Interviewer: The target is a DUF4440 domain-containing protein from Polyangiaceae.

Target sequence: MWSGDGDAPARSRGLACGQGARRRWRMSKITAEQAREEHVALLKAWTKAVGAVKDYGFLDRHLAEGWRYVDYNGVQRGKDEYLKLVDSMLTYTQELRQCDVRIVGGDVAIVSGVYRSRAELKGGVKLDNTIAFTAVWELKGGEWKALVHHTTRIPDAS

Starting minibinder sequence: QTLAERLAGLSPSQLQRSADNVRENIQYLEQYLAERKAQGDDDADDDDDVKIMKEVLKEAEEVLEILEKIQAS

In silico complex, binder last:
């Protein structure tokens, strides 16, 4: 049971603590369900940004400078190397099948789940994988920034 | 915020990078669909992969139109 609303949900996380120039920031502690909903929407926007839209600004805003992506083959990429992978993608689709979110310290989300991703890259490489993932995100200035994305391939049932 | 508003916020280098990549993707998708049709896959219009590629192509064409309007302004 992961109720983010336990008997002590906020050490000054009420509206009284959010005064000052940050009036629009009304949450001292986002709930796991709110974070999950925001993450699902973020992943959908991410899929479009990587695919047909090529919204490099969106990707740049949501990747921390020290972000680390470990793909299912164990290849590690930083932000610049990941954006070069995005350059090589011709198509990308993603079907989110499971997404569990745990909030730590009010501003860090540990996200784990499963998605099926399909991609075609330049040079005719086609990828169709079911991926178990664990990701870590930080809520900073009202925006989620990715810190880690770690993946493992779930083998085909064939 | 509309897609046009988001893309208008790209830096000039990001805008060019996006337009170049979208043009390359459109060319690939058009060739893919033409090859599937030439191979006698007309009945494959209901194939999940073909449906996905047609949807991606349509979205890519819409994106390119927006990007080119931004670059021309």
């Amino acid at each position: 049971m992961w109720s983010g609303d336990g008997d002590a949900p906020a050490r000054s996380r009420g509206l009284a603590c959010g005064q000052g120039a940050r009036r629009r920031w009304r949450m001292s502690k986002i709930t796991a369900e709110q974070a999950r909903e925001e993450h699902v929407a973020l992943l959908k926007a991410w899929t479009k940004a990587v695919g047909a839209v090529k919204d490099y600004g969106f990707l740049d805003r949501h990747l921390a400078e020290g972000w680390r992506y470990v793909d299912y083959n164990g290849v590690q990429r930083g932000k610049d190397e990941y954006l070069k992978l995005v350059d090589s993608m011709l198509t990308y689709t993603q079907e989110l099948r499971q997404c569990d979110v745990r909030i730590v310290g009010g501003d860090v989300a540990i996200v784990s789940g499963v998605y099926r991703s399909r991609a075609e890259l330049k040079g005719g490489v086609k990828l169709d994988n079911t991926i178990a993932f664990t990701a870590v995100w930080e809520l900073k200035g009202g925006e989620w920034k990715a810190l880690v994305h770690h993946t493992t391939r779930i083998p085909d049932a064939s | 915020q509309t897609l046009a508003e988001r893309l208008a916020g790209l830096s000039p280098s990001q805008l060019q990078r996006s337009a170049d990549n979208v043009r390359e993707n459109i060319q690939y998708l058009e060739q893919y669909l033409a090859e599937r049709k030439a191979q006698g896959d007309d009945d494959a219009d209901d194939d999940d992969d073909v449906k996905i590629m047609k949807e991606v192509l349509k979205e890519a064409e819409e994106v390119l139109e927006i990007l080119e309007k931004i670059q021309a302004s």

Designer: Every structure and binding outcome here is computed rather than measured.

Interviewer: Give me a verdict on p.Leu10Phe + p.Glu59Gln in the binder: tighter, looser or the same?

Designer: Much looser, by prediction. Before the edits, the binder's loop residue Leu10 grazes target Asp55, Tyr56 and Gly57, while Glu59 in its third helix rests against target Ala52. The variant cannot be placed reliably on the target, so its contacts are unknown, and this pair alone cannot tell us which edit is responsible. The starting sequence remains the working design.

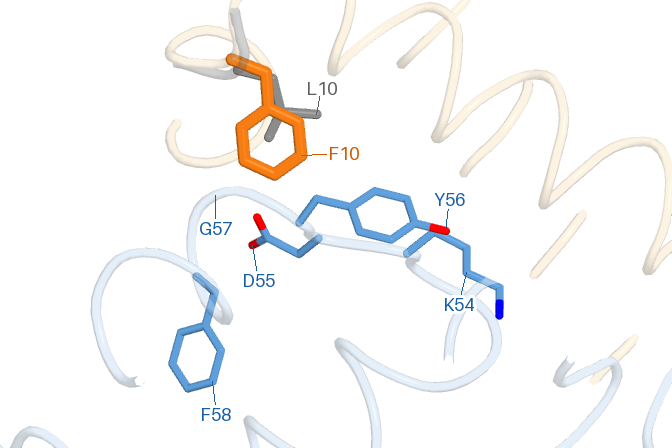
Binder edit p.Leu10Phe is overlaid on the earlier pose near target Asp55, Tyr56 and Gly57, with the old side chain gray, the new one orange and target residues blue. In every panel, a dashed line is a polar contact in that particular model; a bond that most other predictions lack is treated as absent in the text.

Interviewer: Is p.Glu59Asp expected to keep, gain or lose binding?

Designer: It is likely to lose binding, so the edit is dropped. Aspartate keeps the negative charge but is one carbon shorter and less suited to a helix. It may fail to reach target Ala52 as glutamate does, though there is no dependable model of the complex to confirm that.

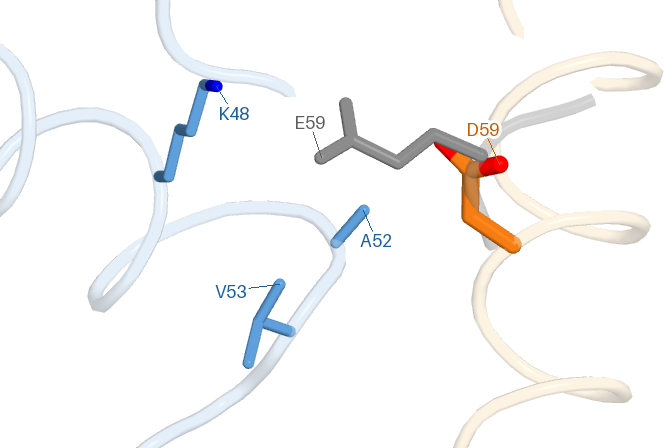
Binder edit p.Glu59Asp is shown with target Lys48, Ala52 and Val53.

Interviewer: What is your call on p.Leu10Val: keep, cut or indifferent?

Designer: Indifferent; predicted binding is about flat. The smaller valine still brushes target Asp55 and Gly57 but no longer Tyr56. Binder Ser18 also loses its packing against that tyrosine, and binder Asp49 comes near the like-charged target Glu120. These shifts appear to cost little overall, and the working design keeps Leu10.

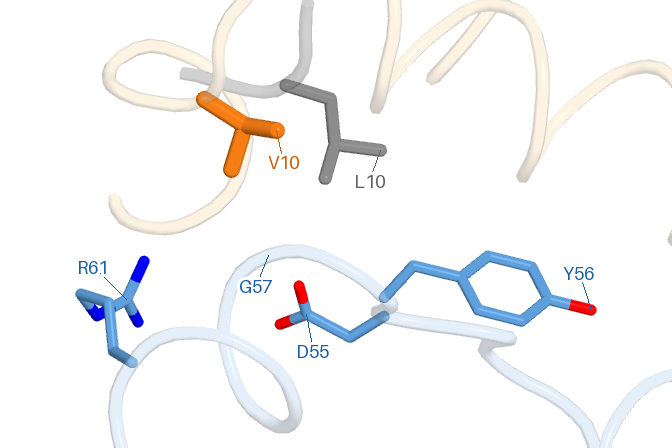
Binder edit p.Leu10Val appears beside target Asp55, Tyr56 and Gly57.

Interviewer: Suppose someone swaps in p.Glu59Val + p.Val63Leu. Is that an upgrade?

Designer: No, a large predicted downgrade. In the working design, these third-helix positions lie against target Ala52 and Val53, respectively. With both changed, no trustworthy arrangement emerges. Valine may be a poor substitute for the long glutamate, or leucine may crowd target Val53, but the effects cannot be separated.

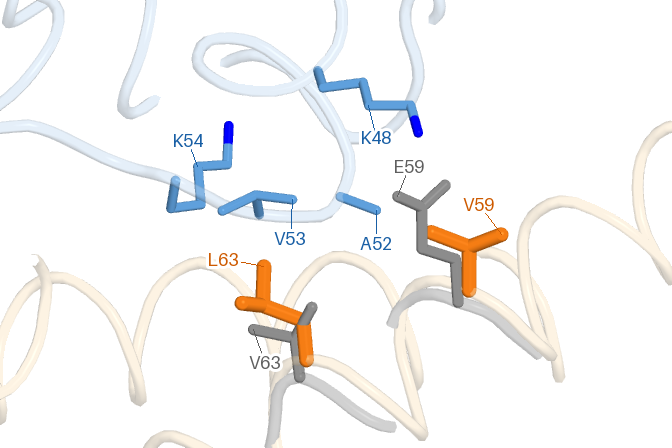
Binder edits p.Glu59Val + p.Val63Leu are overlaid on the earlier pose near target Ala52 and Val53.

Interviewer: Tighter, looser or the same with p.Asn21Arg + p.Ala60Leu?

Designer: Looser, in the prediction. Asn21, in the binder's second helix, fits against target Lys54 and Asp87 and hydrogen-bonds to target Lys122. Binder Ala60 only skims target Ala52. Arginine would bring a long, positive side chain near two lysines, and leucine adds bulk to the third helix. Either could interfere, but the variant's placement is uncertain.

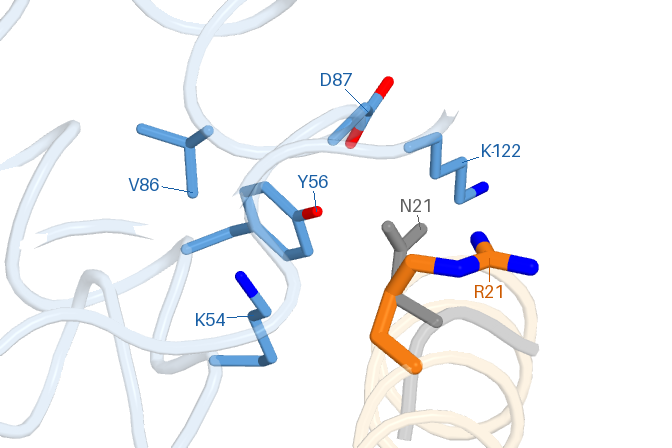
Binder edit p.Asn21Arg is shown among target Lys54, Asp87 and Lys122.

Interviewer: Should I expect p.Arg17Asn + p.Tyr28His to keep, gain or lose binding?

Designer: Expect it to lose a great deal. Binder Arg17 lies against target Tyr56 and forms a salt bridge with target Asp87. Farther along the second helix, Tyr28 meets target Leu90 and hydrogen-bonds to target Glu120. Both replacements are shorter, and asparagine has no charge for a salt bridge. Either edit might remove an anchor, though the new contacts cannot be read.

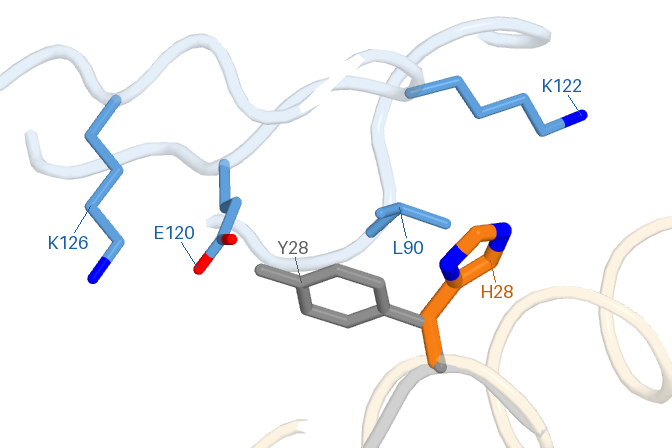
Binder edit p.Tyr28His is overlaid on the earlier pose near target Leu90 and Glu120.

Interviewer: Keep, cut or indifferent on p.Asn21Tyr?

Designer: Cut; modelled binding worsens sharply. A large aromatic ring replaces the small amide that sits by target Lys54 and Asp87 and bonds to target Lys122. No convincing complex results. My inference is that this polar spot depends on asparagine's particular size and hydrogen bonding.

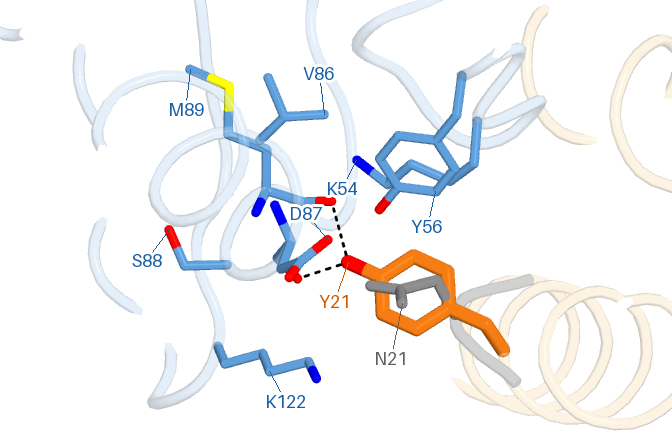
Binder edit p.Asn21Tyr appears with target Lys54, Tyr56, Asp87 and Lys122.

Interviewer: Would swapping in p.Val22Glu + p.Glu24Phe be an upgrade?

Designer: No, it is computed to be a severe downgrade. On the binder's second helix, Val22 leans on target Lys54 and Glu24 pairs with the charge of target Lys122. Phenylalanine cannot preserve that salt bridge. Glutamate at binder position 22 could in principle attract target Lys54, but the variant has no reliable bound structure, and neither edit can be singled out.

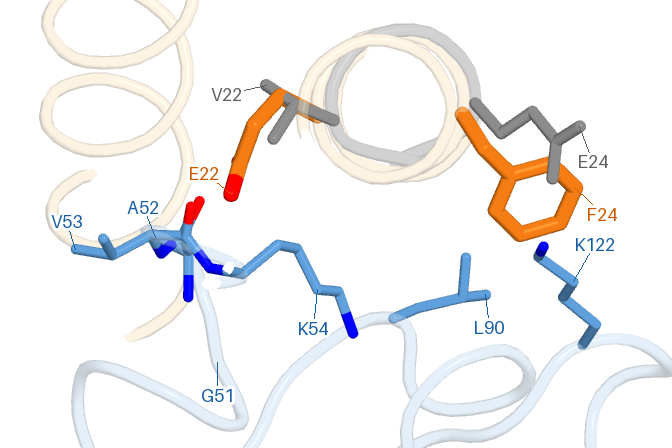
Binder edits p.Val22Glu + p.Glu24Phe are overlaid on the earlier pose near target Lys54 and Lys122.

Interviewer: What is the verdict on p.Val63Tyr: tighter, looser or the same?

Designer: Predicted to be looser. Binder Val63 makes a compact hydrophobic contact with target Val53. Where the tyrosine would settle is unclear, but its much larger ring may not fit between the third helix and the target. The working design is still the starting sequence.

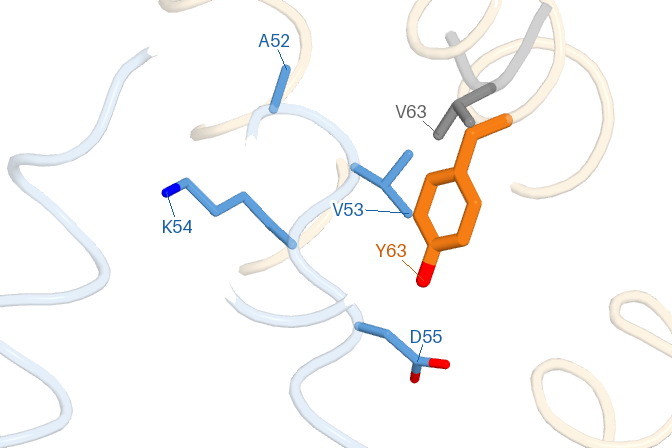
Binder edit p.Val63Tyr is shown beside target Ala52, Val53 and Lys54.

Interviewer: Is the p.Asn21Asp variant likely to keep, gain or lose binding?

Designer: Likely to lose it heavily. Aspartate is nearly the same size as asparagine, so bulk cannot explain every loss at this position. It gives up the amide's hydrogen-bond donor and would put a negative charge near target Asp87. The binding geometry is unresolved, but together with the tyrosine result, this suggests a need for a small, neutral amide.

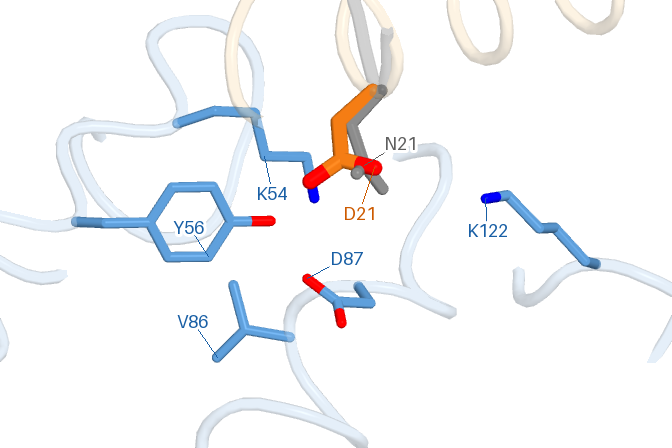
Binder edit p.Asn21Asp is overlaid on the earlier pose near target Lys54, Asp87 and Lys122.

Interviewer: Give me a call on p.Arg6Met: keep, cut or indifferent?

Designer: Keep; predicted binding improves. Arg6, in the binder's first helix, forms a salt bridge with target Asp55, whereas methionine makes only glancing contact there. The contacts do not explain the gain, although exposed salt bridges often contribute little because water competes for both charges. Met6 enters the working design.

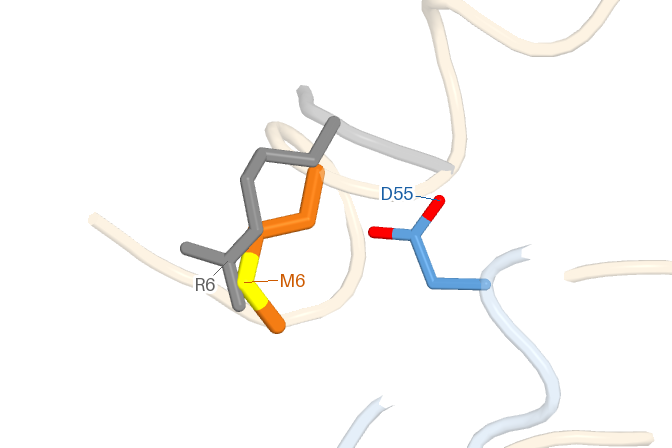
Binder edit p.Arg6Met appears next to target Asp55.

Interviewer: Suppose p.Val63Ala goes in on top of that. Is it an upgrade?

Designer: Yes, a predicted upgrade, and it is carried forward. Alanine keeps valine's contact with target Val53, while binder Ile52 now meets target Thr91 and binder Val56 meets target Ala52. A smaller side chain may let the third helix settle more snugly, which also fits the loss with tyrosine.

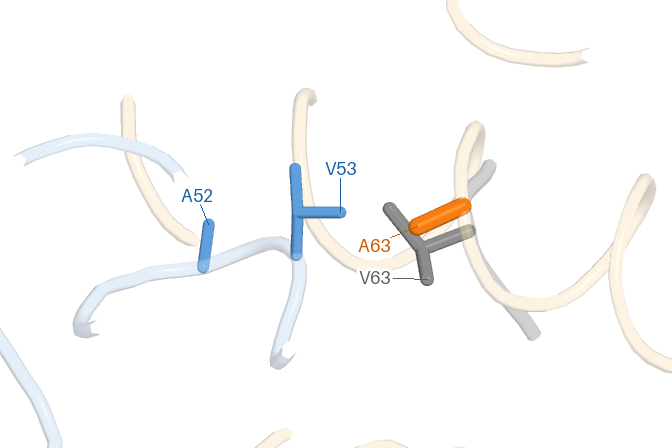
Binder edit p.Val63Ala is shown with target Ala52 and Val53.

Interviewer: Does p.Ser18Ala + p.Val22Arg come out tighter, looser or the same?

Designer: Tighter, as modelled, so both edits join the working design. At binder position 18, alanine stays against target Tyr56 but gives up serine's contact with target Lys54, including a hydrogen bond to its backbone. Binder Arg22 keeps valine's packing against that lysine and adds hydrogen bonds to the backbone of target Ala52 and Val53. Arginine's reach and hydrogen-bond donors suit exposed backbone carbonyls.

Elsewhere, binder Met6, Leu10 and Asn25 gain contacts with target Val53, Tyr56 and Lys122, respectively. Binder Leu7 eases off target Val53 and Asp55, and binder Asn21 off target Lys54. The credit belongs to the pair, since neither edit appears alone.

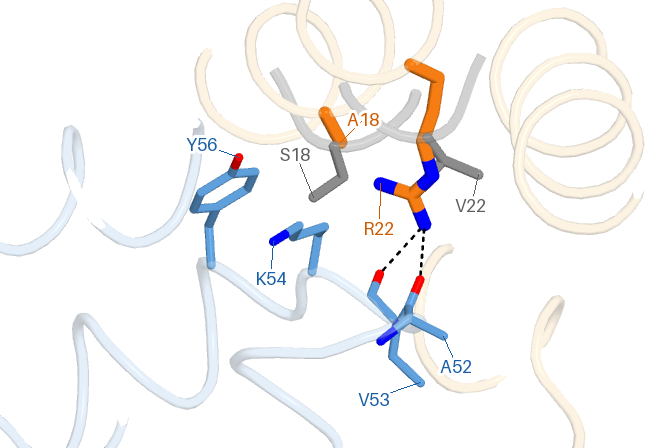
Binder edits p.Ser18Ala + p.Val22Arg appear with target Ala52, Val53, Lys54 and Tyr56.

Interviewer: Would you expect p.Met53Tyr + p.Ser73Glu to keep, gain or lose binding?

Designer: It is predicted to lose a lot, and both edits are dropped. In the working design, Met53 on the third helix rests against target Glu120. Tyrosine retains that contact and adds a hydrogen bond to it. The binder's terminal position 73 has no consistent target contact as either serine or glutamate. These contacts leave the loss unexplained, and an extra hydrogen bond is no guarantee of a better design.

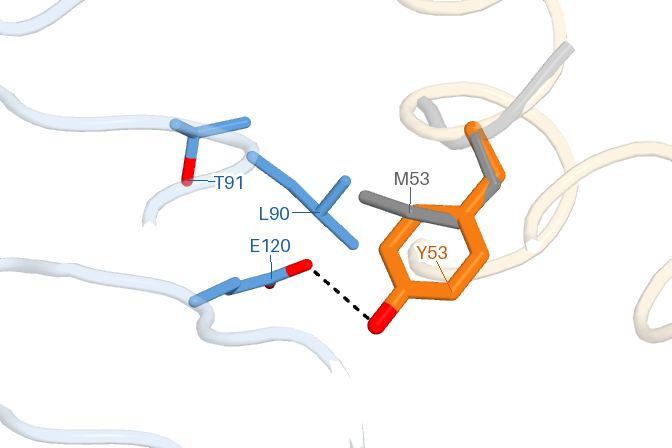
Binder edit p.Met53Tyr is shown near target Leu90, Thr91 and Glu120.

Interviewer: How do you call p.Leu7Phe: keep, cut or indifferent?

Designer: Indifferent; computed binding hardly moves. Leu7 in the binder's first helix lightly touches target Val53 and Lys54, and phenylalanine just grazes that valine. Binder Met6 gains packing against target Asp55, while binder Leu10 loses it against target Tyr56. Those changes may offset each other, and Leu7 stays.

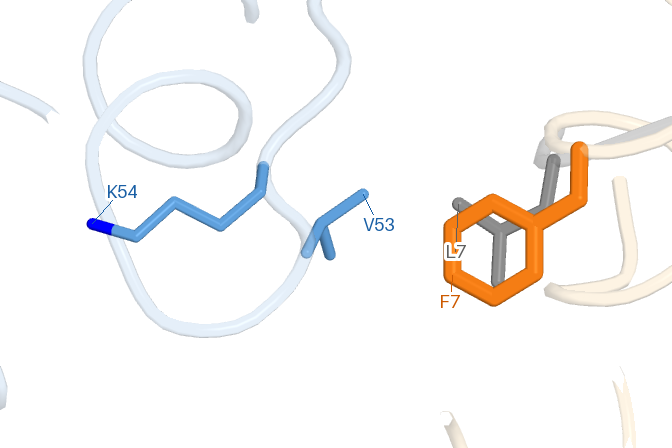
Binder edit p.Leu7Phe appears beside target Val53 and Lys54.

Interviewer: If someone swaps in p.Leu10Phe + p.Gln14Leu, is that an upgrade?

Designer: Yes, an expected upgrade, and the working design takes both. Where binder Leu10 meets only target Tyr56, Phe10 spreads across target Asp55, Tyr56 and Gly57. In the second helix, Leu14 keeps glutamine's contact with target Tyr56 and also reaches target Asp60. Together they plausibly give the tyrosine ring a more complete hydrophobic cover.

Binder Met6, Asn21 and Met53 also pick up target Asp55, Tyr56 and Leu90, respectively. Binder Leu3 loses its packing against target Val53, and binder Arg22 its bond to target Ala52. Since Phe10 is tolerated here, p.Glu59Gln becomes the likelier cause of the first design's loss, though the surrounding sequence differs.

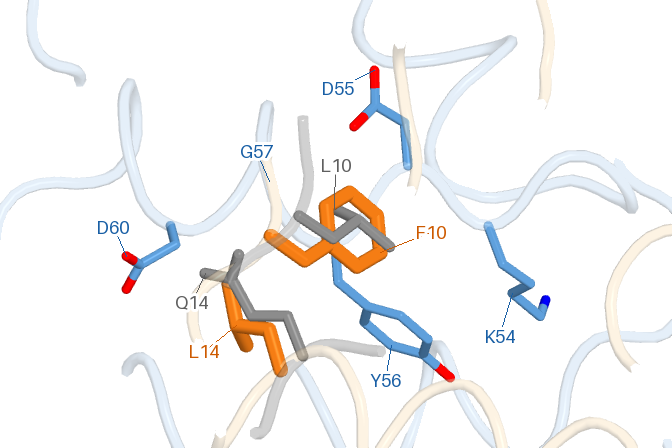
Binder edits p.Leu10Phe + p.Gln14Leu are shown with target Asp55, Tyr56, Gly57 and Asp60.

Interviewer: Your verdict on p.Ala18Gly + p.Asn21His: tighter, looser or the same?

Designer: Far looser, the prediction says. Binder Ala18 and Asn21 both sit against target Tyr56, and the asparagine now hydrogen-bonds to the backbone of target Asp87. Glycine removes a methyl group and tends to destabilize helices, while histidine replaces the amide with a larger ring. Either could matter, but there is no credible bound model to distinguish them.

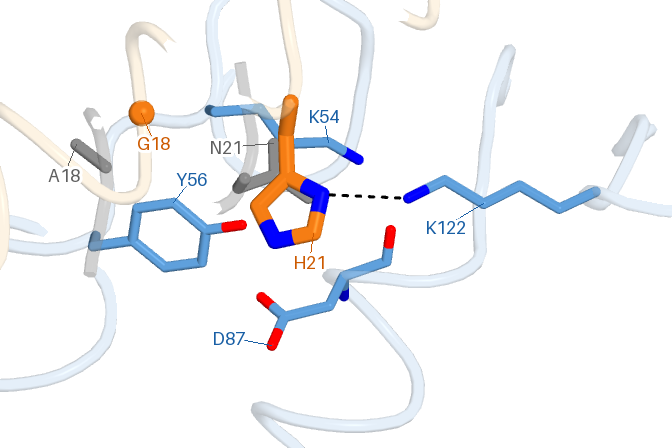
Binder edits p.Ala18Gly + p.Asn21His appear among target Lys54, Tyr56, Asp87 and Lys122.

Interviewer: Is p.Arg17Ile + p.Ala18Ile expected to keep, gain or lose binding?

Designer: It is expected to lose by a wide margin, so the working design stands. Binder Arg17 lies along target Tyr56 and Leu83 and forms a salt bridge with target Asp87, which isoleucine cannot do. At binder position 18, a branched side chain may crowd the tyrosine that alanine fits against. Both explanations are tentative, because the variant finds no clear position on the target.

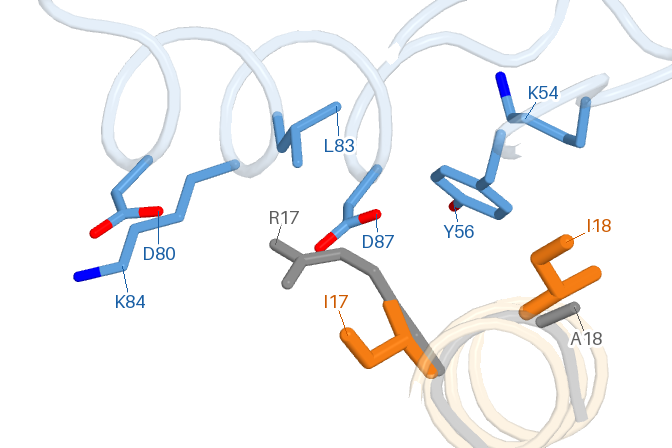
Binder edits p.Arg17Ile + p.Ala18Ile are overlaid on the earlier pose near target Tyr56, Leu83 and Asp87.

Interviewer: Which design is best overall?

Designer: The one carrying p.Arg6Met + p.Leu10Phe + p.Gln14Leu + p.Ser18Ala + p.Val22Arg + p.Val63Ala. It is predicted to be far better than the start, and its interface is modelled with confidence.

Its sequence is: QTLAEMLAGFSPSLLQRAADNRRENIQYLEQYLAERKAQGDDDADDDDDVKIMKEVLKEAEEALEILEKIQAS

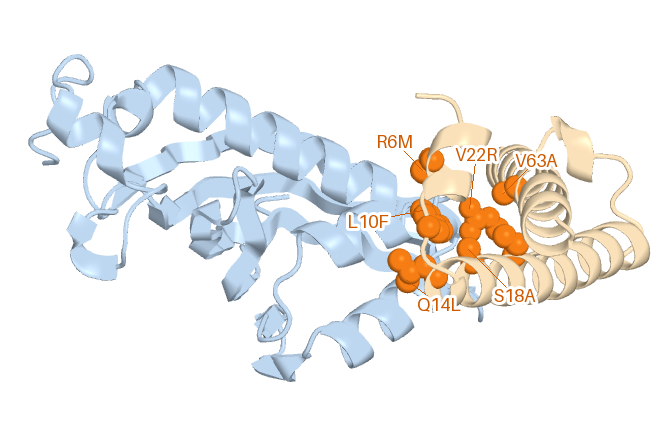
The whole final complex is shown with the target pale blue, the binder pale orange and side chains that differ from the start as orange spheres.

Interviewer: What does this target want from a binder?

Designer: The predictions favor surrounding target Tyr56, using an aromatic residue at binder position 10, a hydrophobic one at 14, a small alanine at 18, and Arg17 and Asn21, which both also engage target Asp87. The rest of the second helix extends the interface. Binder Arg22 bonds to the backbone of target Val53, binder Glu24 and Asn25 offer a negative charge and a hydrogen bond to target Lys122, and binder Tyr28 lies across target Leu90, Lys122 and Gly123. On the binder's other helices, the predictions favor methionine at 6, alanine at 63, and retaining Glu59 and Met53, the latter against target Leu90.

They argue against a ring or a charge at binder position 21, a bulky residue at 63, and shortening Glu59. Designs that give up the salt bridges of binder Arg17 or Glu24 also fare poorly, although that evidence comes only from paired edits.